# A minibinder against UPF0235 protein JGI4_00381

The target was the bacterial UPF0235 protein JGI4_00381.

Target sequence: MRIFVKVKPNAKVEKVEKIDEVHFVVSVKAPPVEGKANEALIKLLSDYFNIPKGNIKIVSGLSSKSKIVEILKT

Starting minibinder sequence: SRTARILAGLLRMLEAQGEDDFSPEFMRKIREARAALKEGPEKVIEILREALKEASKEERRDFLETLFADTGGNRERFRRLARRILGQ

This is the structural model for those sequences.
């Protein structure tokens, strides 16, 4: 399953906001430094979907706030 | 239609970003474009073209990145839609 994520870095509170079945806005405390925000995103989505981090892949937008994320469900 | 679905998703994401990332003028146009969805994709594209003429470079870039994601990362579909919106 692919979802479209807009990341808001440097947030005061971390959260996952579902806009619809495939569109999400995710706030992370991590700075917009490549890698740190992406790691925080994967952790939050792992907790939100209750799946292992290894089942979550950023397939597009590694250096962009607008990302395509692949969710591998079992 | 596929075009209408992509535009609806795009506008929903842009509106959710809110005034944190976009000027009040740009946001007004985004809300206007979303309201125009029921009039068809051509009206939405017309409103977006006007919004992008006055958008900052950062707003335009954010718009295009969001559009690309909403095409599922499809470069051909993205390029075709972007040209229609930008009037190219």
């Amino acid at each position: 399953m692919r979802i479209f994520v807009k990341v808001k870095p440097n947030a005061k509170v971390e959260k996952v906001e579902k806009i619809d079945e495939v569109h999400f806005v995710v706030s992370v405390k991590a700075p917009p430094v490549e890698g740190k925000a992406n790691e925080a995103l994967i952790k939050l989505l792992s907790d939100y979907f209750n799946i292992p981090k290894g089942n979550i892949k950023i397939v597009s937008g590694l250096s962009s706030k607008s990302k395509i994320v692949e969710i591998l469900k079992t | 239609s596929r075009t209408a679905r992509i535009l609806a998703g795009l506008l929903r994401m842009l509106e959710a970003q809110g005034e944190d990332d976009f000027s009040p003028e740009f946001m007004r146009k985004i809300r206007e474009a979303r309201a125009a969805l029921k009039e068809g994709p051509e009206k939405v594209i017309e409103i977006l073209r006007e919004a992008l003429k006055e958008a900052s470079k950062e707003e335009r870039r954010d718009f295009l990145e969001t559009l690309f994601a909403d095409t599922g990362g499809n470069r051909e579909r993205f390029r075709r839609l972007a040209r229609r919106i930008l009037g190219q």

All structures and binding outcomes described here were computed predictions, with no experiment behind them.

## The binder's loop and the target's lysines

Carrying D21→L in the binder, the complex was predicted to be less stable than with the starting design, which remained the incumbent. The binder's D21 lay in a loop and only grazed the target's K65, while leucine found no lasting contact. Even a loosely placed carboxylate can attract a nearby lysine, so the mutation may have exchanged a useful charge for a hydrophobic group with nowhere to settle.

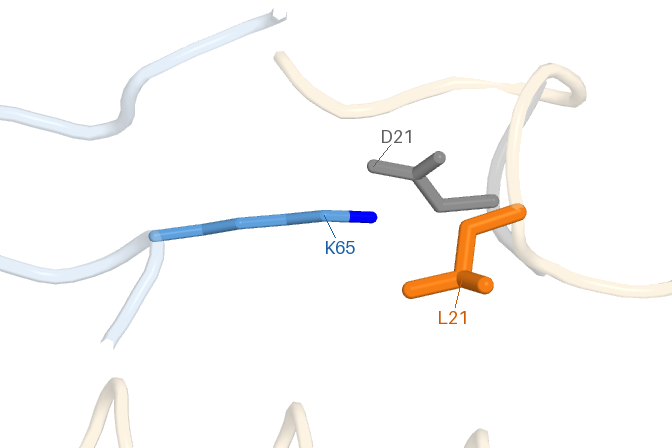
D21→L beside the target's K65, with the old side chain in gray, the new one in orange and the target in blue. Dashes in these pictures mark polar contacts in a single prediction; only those that persist from model to model count as bonds in the text.

With D62→Q made in helix 4, the binder was expected to bind worse, and the mutation was dropped. Aspartate had formed a salt bridge with the target's K6, a pairing that neutral glutamine cannot reproduce. The mutant could not be placed reliably on the target, so the missing charge remained a plausible explanation with no dependable structure to support it.

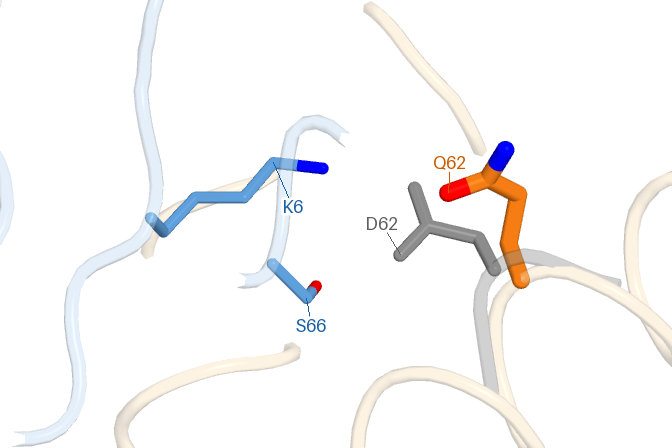
D62→Q, shown with the target's K6 and S66.

The predicted effect of D21→N on affinity was detrimental, and the starting design stayed in place. Asparagine lost the aspartate's glancing contact with the target's K65 and found no steady partner. Elsewhere, the hydrogen bond from the binder's T66 to the target's K6 disappeared. Because asparagine is close to aspartate in size and still polar, the result pointed to charge as the useful property at position 21.

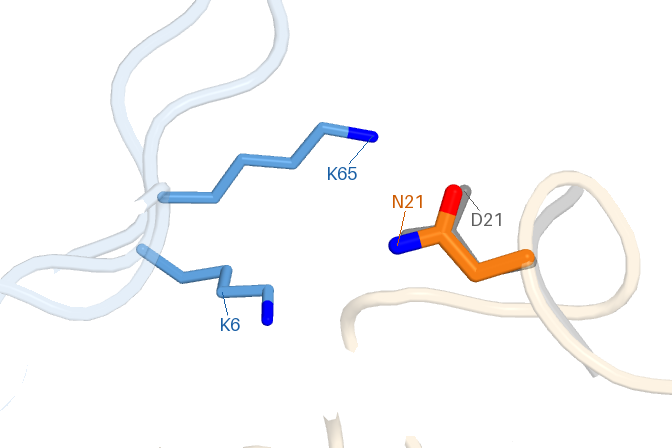
D21→N, shown with the target's K6 and K65.

When it came to Q17→E, in helix 1, modelled binding improved, and the mutant became the incumbent. Glutamine had rested against the target's K6 and hydrogen-bonded to it, while also making a backbone hydrogen bond with the target's K8. Glutamate preserved the packing and the backbone bond, and formed salt bridges with the target's K6 and K65. The gain probably came from placing a negative charge between these lysines with almost no change of shape.

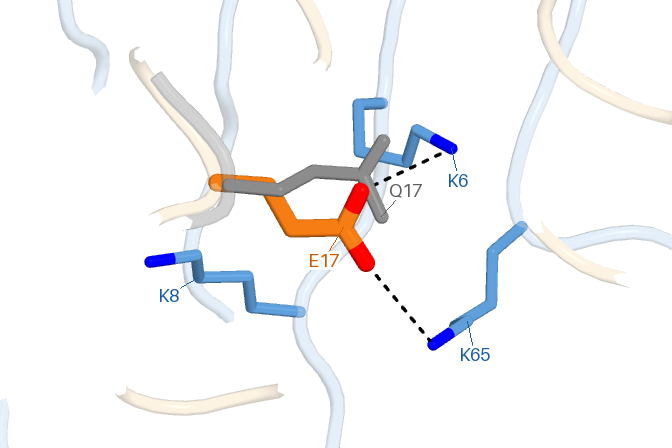
Q17→E among the target's K6, K8 and K65.

## Helices 1 and 4 against the target's strands

Benchmarked against the incumbent, the A69→V mutant ranked higher for predicted binding, and valine was carried forward alongside E17. From helix 4, alanine had packed only against the target's S66. Valine extended that contact to the target's F4, K67 and I68, all in strands, and the binder's D21 gained a salt bridge with the target's K65. The small branched side chain appeared to fill space that alanine had left empty.

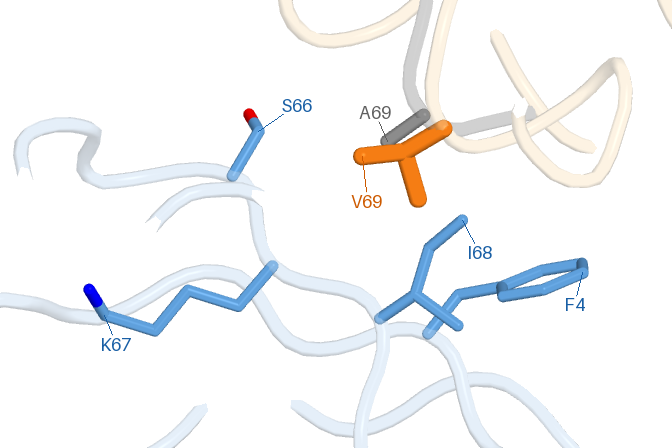
A69→V, shown with the target's F4, S66, K67 and I68.

Carrying E17→L, the modelled complex appeared far less stable than the incumbent, so glutamate was kept. Leucine still lay against the target's K6, but lost the salt bridges to K6 and K65 and the backbone hydrogen bond to K8. The binder's D21 and D62 also lost their salt bridges to the target's K65, and its T66 no longer hydrogen-bonded to K6. This suggested that E17 helped hold the lysines where other binder residues could reach them.

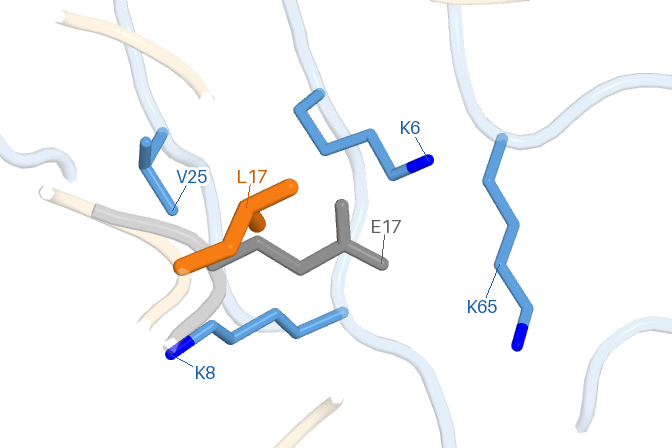
E17→L, with the target's K6, K8, V25 and K65 drawn.

Once D70→E was made in helix 4, the binder was predicted to bind better, giving a new incumbent with E17, V69 and E70. Aspartate had hydrogen-bonded to H23, in a strand of the target. Glutamate kept that bond and also packed against the histidine. Its extra methylene group presumably allowed a closer fit while retaining the carboxylate.

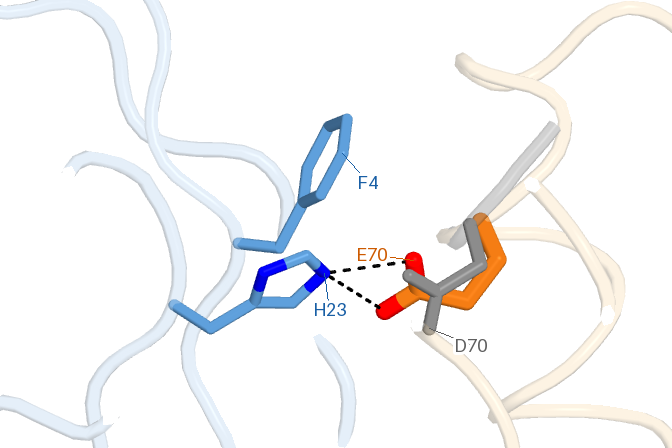
D70→E beside the target's F4 and H23.

## Helix 2, the loop and helix 4

Essentially no effect on affinity was expected from K38→R, and the mutation was not retained. Position 38 lay in the binder's helix 2, where neither lysine nor arginine made a persistent contact with the target. Exchanging one positive side chain for another away from the interface apparently left recognition undisturbed.

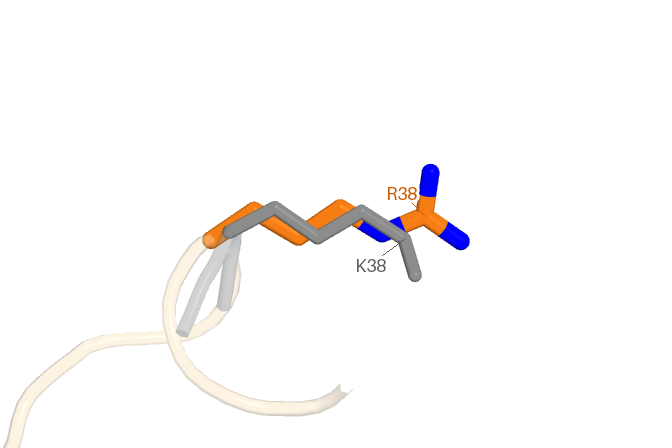
K38→R, with no target residue near enough to be drawn.

In the case of D21→K, predicted binding weakened, and the incumbent stood. By this stage the binder's D21 formed a salt bridge with the target's K65. Lysine had no steady partner, and the backbone hydrogen bond between the binder's E17 and the target's K8 was lost as well. Reversing the charge probably turned attraction into repulsion, consistent with the preference for an acid suggested by the leucine and asparagine mutants.

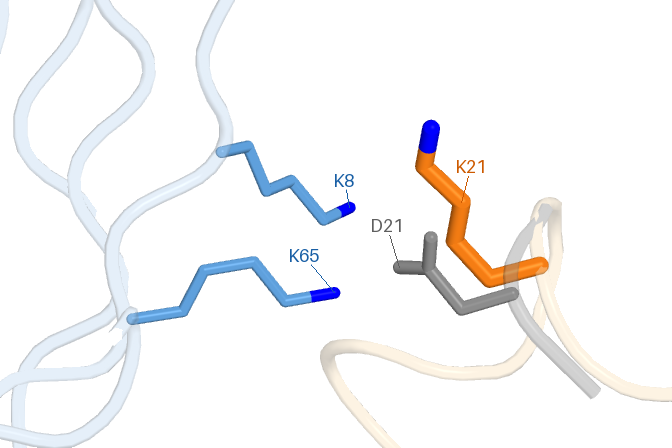
D21→K, shown with the target's K8 and K65.

Set against the incumbent, the V69→W mutant ranked far lower for computed binding and was discarded. Whereas valine had touched the target's F4, S66, K67 and I68, tryptophan packed against I68 alone. The binder's M13 also lost contact with the target's V5, and the binder's T66 lost its hydrogen bond to the target's S66. The indole ring was probably too bulky for the space that suited valine, disturbing the fit of both helices.

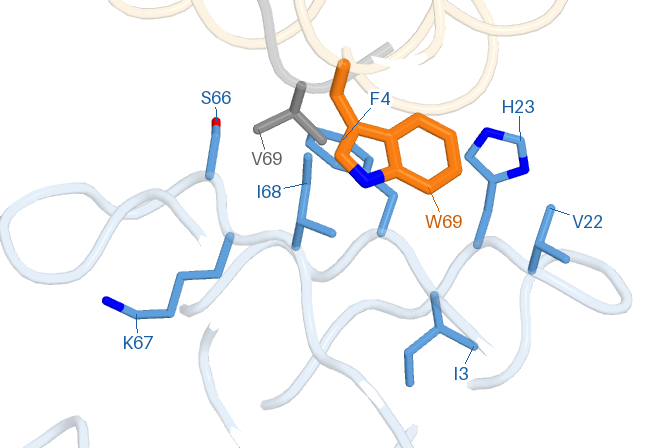
V69→W, with surrounding target residues including F4, S66, K67 and I68.

With D20→E in the binder's loop, the modelled complex appeared about as stable as the incumbent, which kept its aspartate. Both acids formed a salt bridge with the target's K8. A loop residue paired with a flexible lysine could apparently accommodate the added length, without drawing any benefit from it.

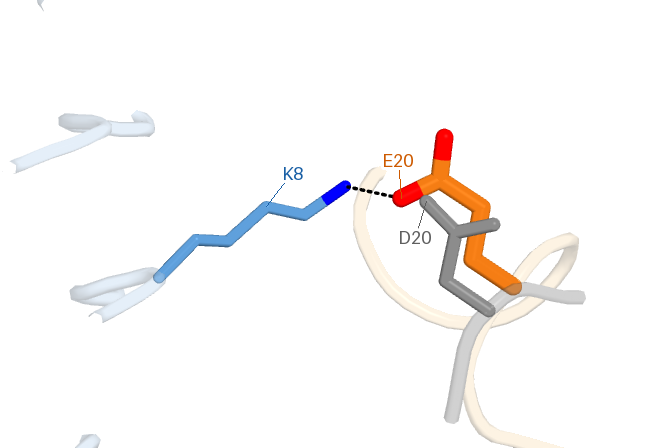
The binder's D20→E beside the target's K8.

When V69→F was made, the binder was predicted to bind far worse, and valine stayed. Phenylalanine maintained packing against the target's S66, K67 and I68, but not F4. As with tryptophan, the binder's M13 parted from the target's V5, and the hydrogen bond from the binder's T66 to the target's S66 was lost. Taken together, the mutants at position 69 implied a narrow range of favorable sizes, above alanine and below the aromatics.

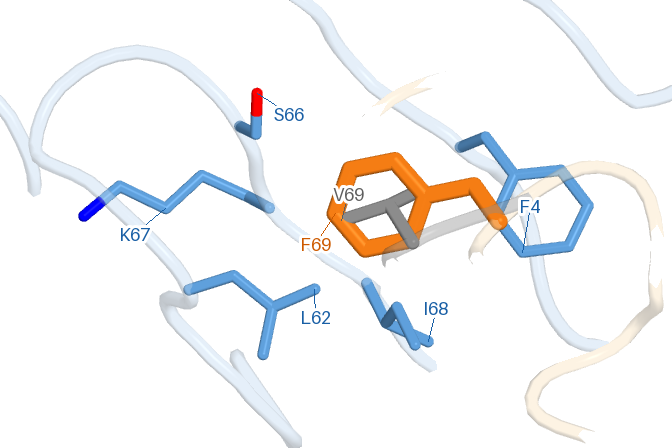
V69→F, shown with the target's F4, L62, S66, K67 and I68.

## Around the target's H23 and K6

The computed effect of E70→Q on affinity was strongly detrimental, and the incumbent was unchanged. Glutamine still hydrogen-bonded to the target's H23, but packed against the target's F4 in place of the histidine. In helix 1, the binder's R12 and A16 both came away from the target's I19, although A16 gained a backbone hydrogen bond to the target's K8. Since the amide matched the acid in length, the negative charge seemed important to how the binder was seated.

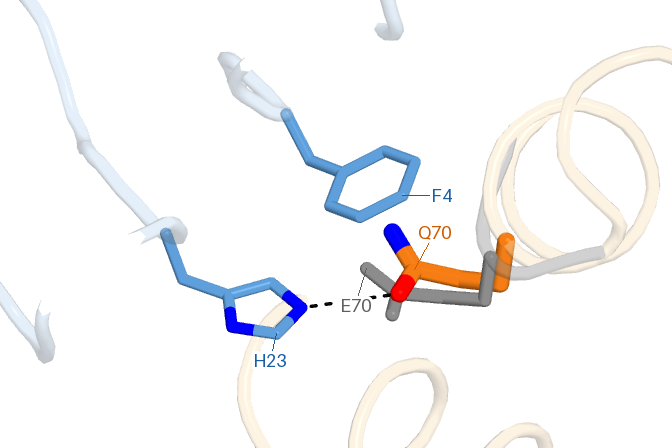
E70→Q beside the target's F4 and H23.

As for M13→S, predicted binding fell sharply, and methionine was retained. From helix 1, it had lain across the target's V5, K6, H23 and V25, whereas serine only brushed K6. New packing between the binder's E70 and the target's F4 did not make up the difference. A long, flexible, nonpolar side chain can mold itself to a sheet, and the short, polar serine probably left that surface poorly covered.

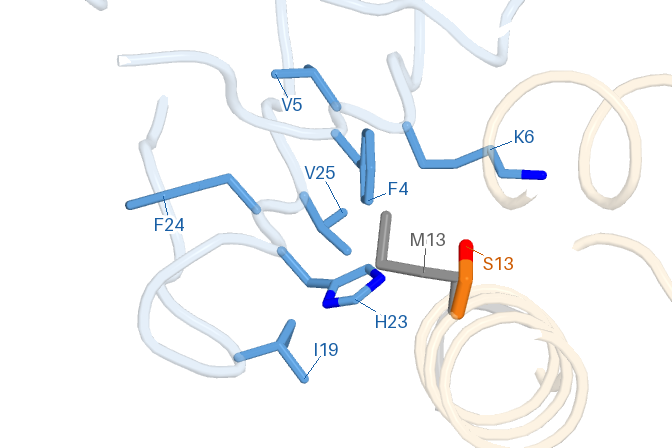
M13→S, with nearby target residues including V5, K6, H23 and V25.

Compared with the incumbent, the E70→A mutant ranked far lower for predicted binding and was set aside. Alanine lacked both the carboxylate that had hydrogen-bonded to the target's H23 and most of the chain that had packed against it. Those losses were a likely cause, but no trustworthy arrangement of the complex emerged, leaving the mutant's contacts unknown.

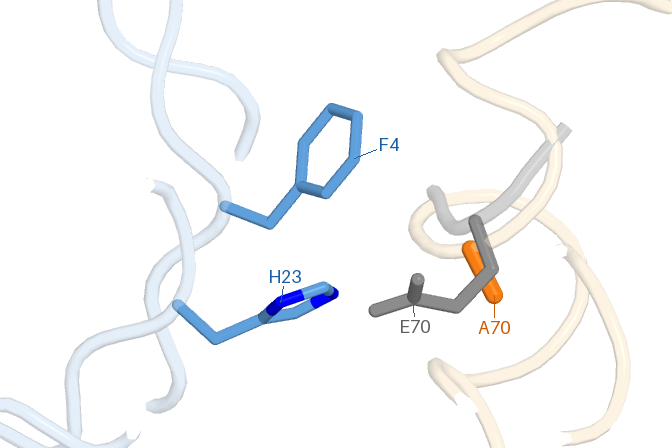
E70→A near the target's F4 and H23, with the mutant laid onto the earlier design's pose.

Carrying E70→T, the complex was predicted to be much less stable, and glutamate again stayed. Threonine made only marginal contact with the target's H23, in place of glutamate's hydrogen bond and packing. The binder's A16 traded the target's I19 for V25, its M13 lost the target's V5, and its E17 lost the salt bridge to the target's K65. Short and neutral, threonine offered neither the reach nor the charge that position 70 appeared to favor.

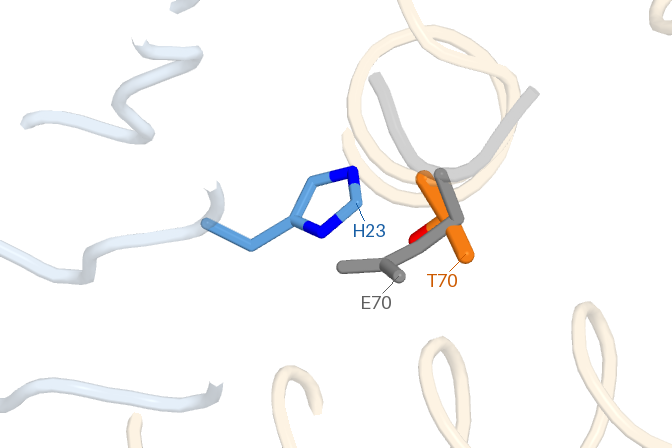
E70→T beside the target's H23, with the old binder laid onto the new pose.

With E17→W made, the binder was expected to bind far worse, and the mutation was not adopted. Tryptophan spread over the target's K6, K8, V25 and K65 and hydrogen-bonded to the backbone of its V7. However, glutamate's salt bridges and its backbone bond to K8 were gone, as was the salt bridge from the binder's D62 to the target's K6. As with leucine, packing seemed a poor substitute for a charge that complemented the lysines.

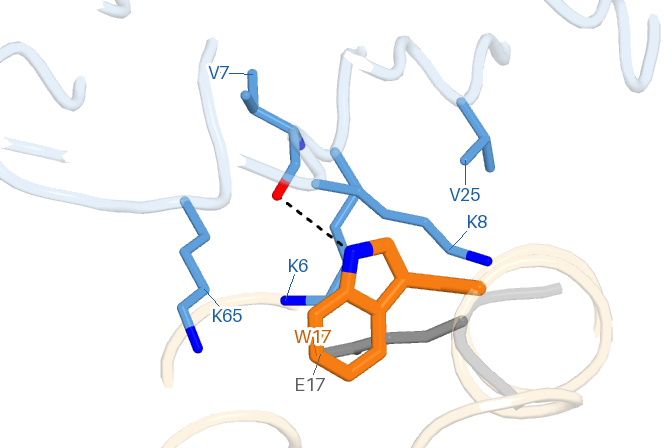
E17→W among the target's K6, V7, K8, V25 and K65.

## The interface as a whole

The best design combined Q17→E, A69→V and D70→E. It ranked far above the starting design for predicted binding, and its interface was modelled with confidence.

Final sequence: SRTARILAGLLRMLEAEGEDDFSPEFMRKIREARAALKEGPEKVIEILREALKEASKEERRDFLETLFVETGGNRERFRRLARRILGQ

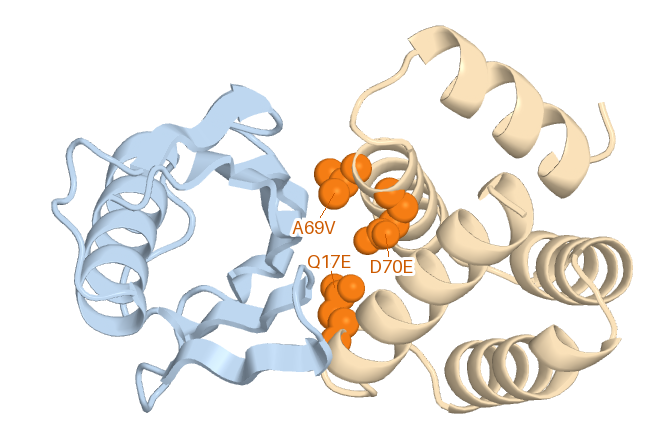
The whole final complex, with the target in pale blue, the binder in pale orange and the side chains that differ from the start as orange spheres.

The predictions favored a binder that met the target's K6, K8 and K65 with acids. The binder's E17 and D62 paired with K6 and K65, its D21 with K65, and its D20 with K8, where glutamate served about equally well. Beside this charged patch, they favored a long nonpolar side chain such as methionine at binder position 13, compact valine at 69, and glutamate at 70 to reach the target's H23.

Other contacts persisted but were never tested by mutation. The binder's R12 and A16 rested on the target's I19, and R12 formed a salt bridge with the target's own D20. The binder's E65 hydrogen-bonded to the target's S64, and its T66 to the target's K6 and S66.

The changes to avoid, by these predictions, were removing the negative charge at binder positions 17, 21, 62 or 70, shrinking M13 to a small polar residue, and putting an aromatic ring at 69. Added bulk was favored only where it was modest and extended the existing contacts.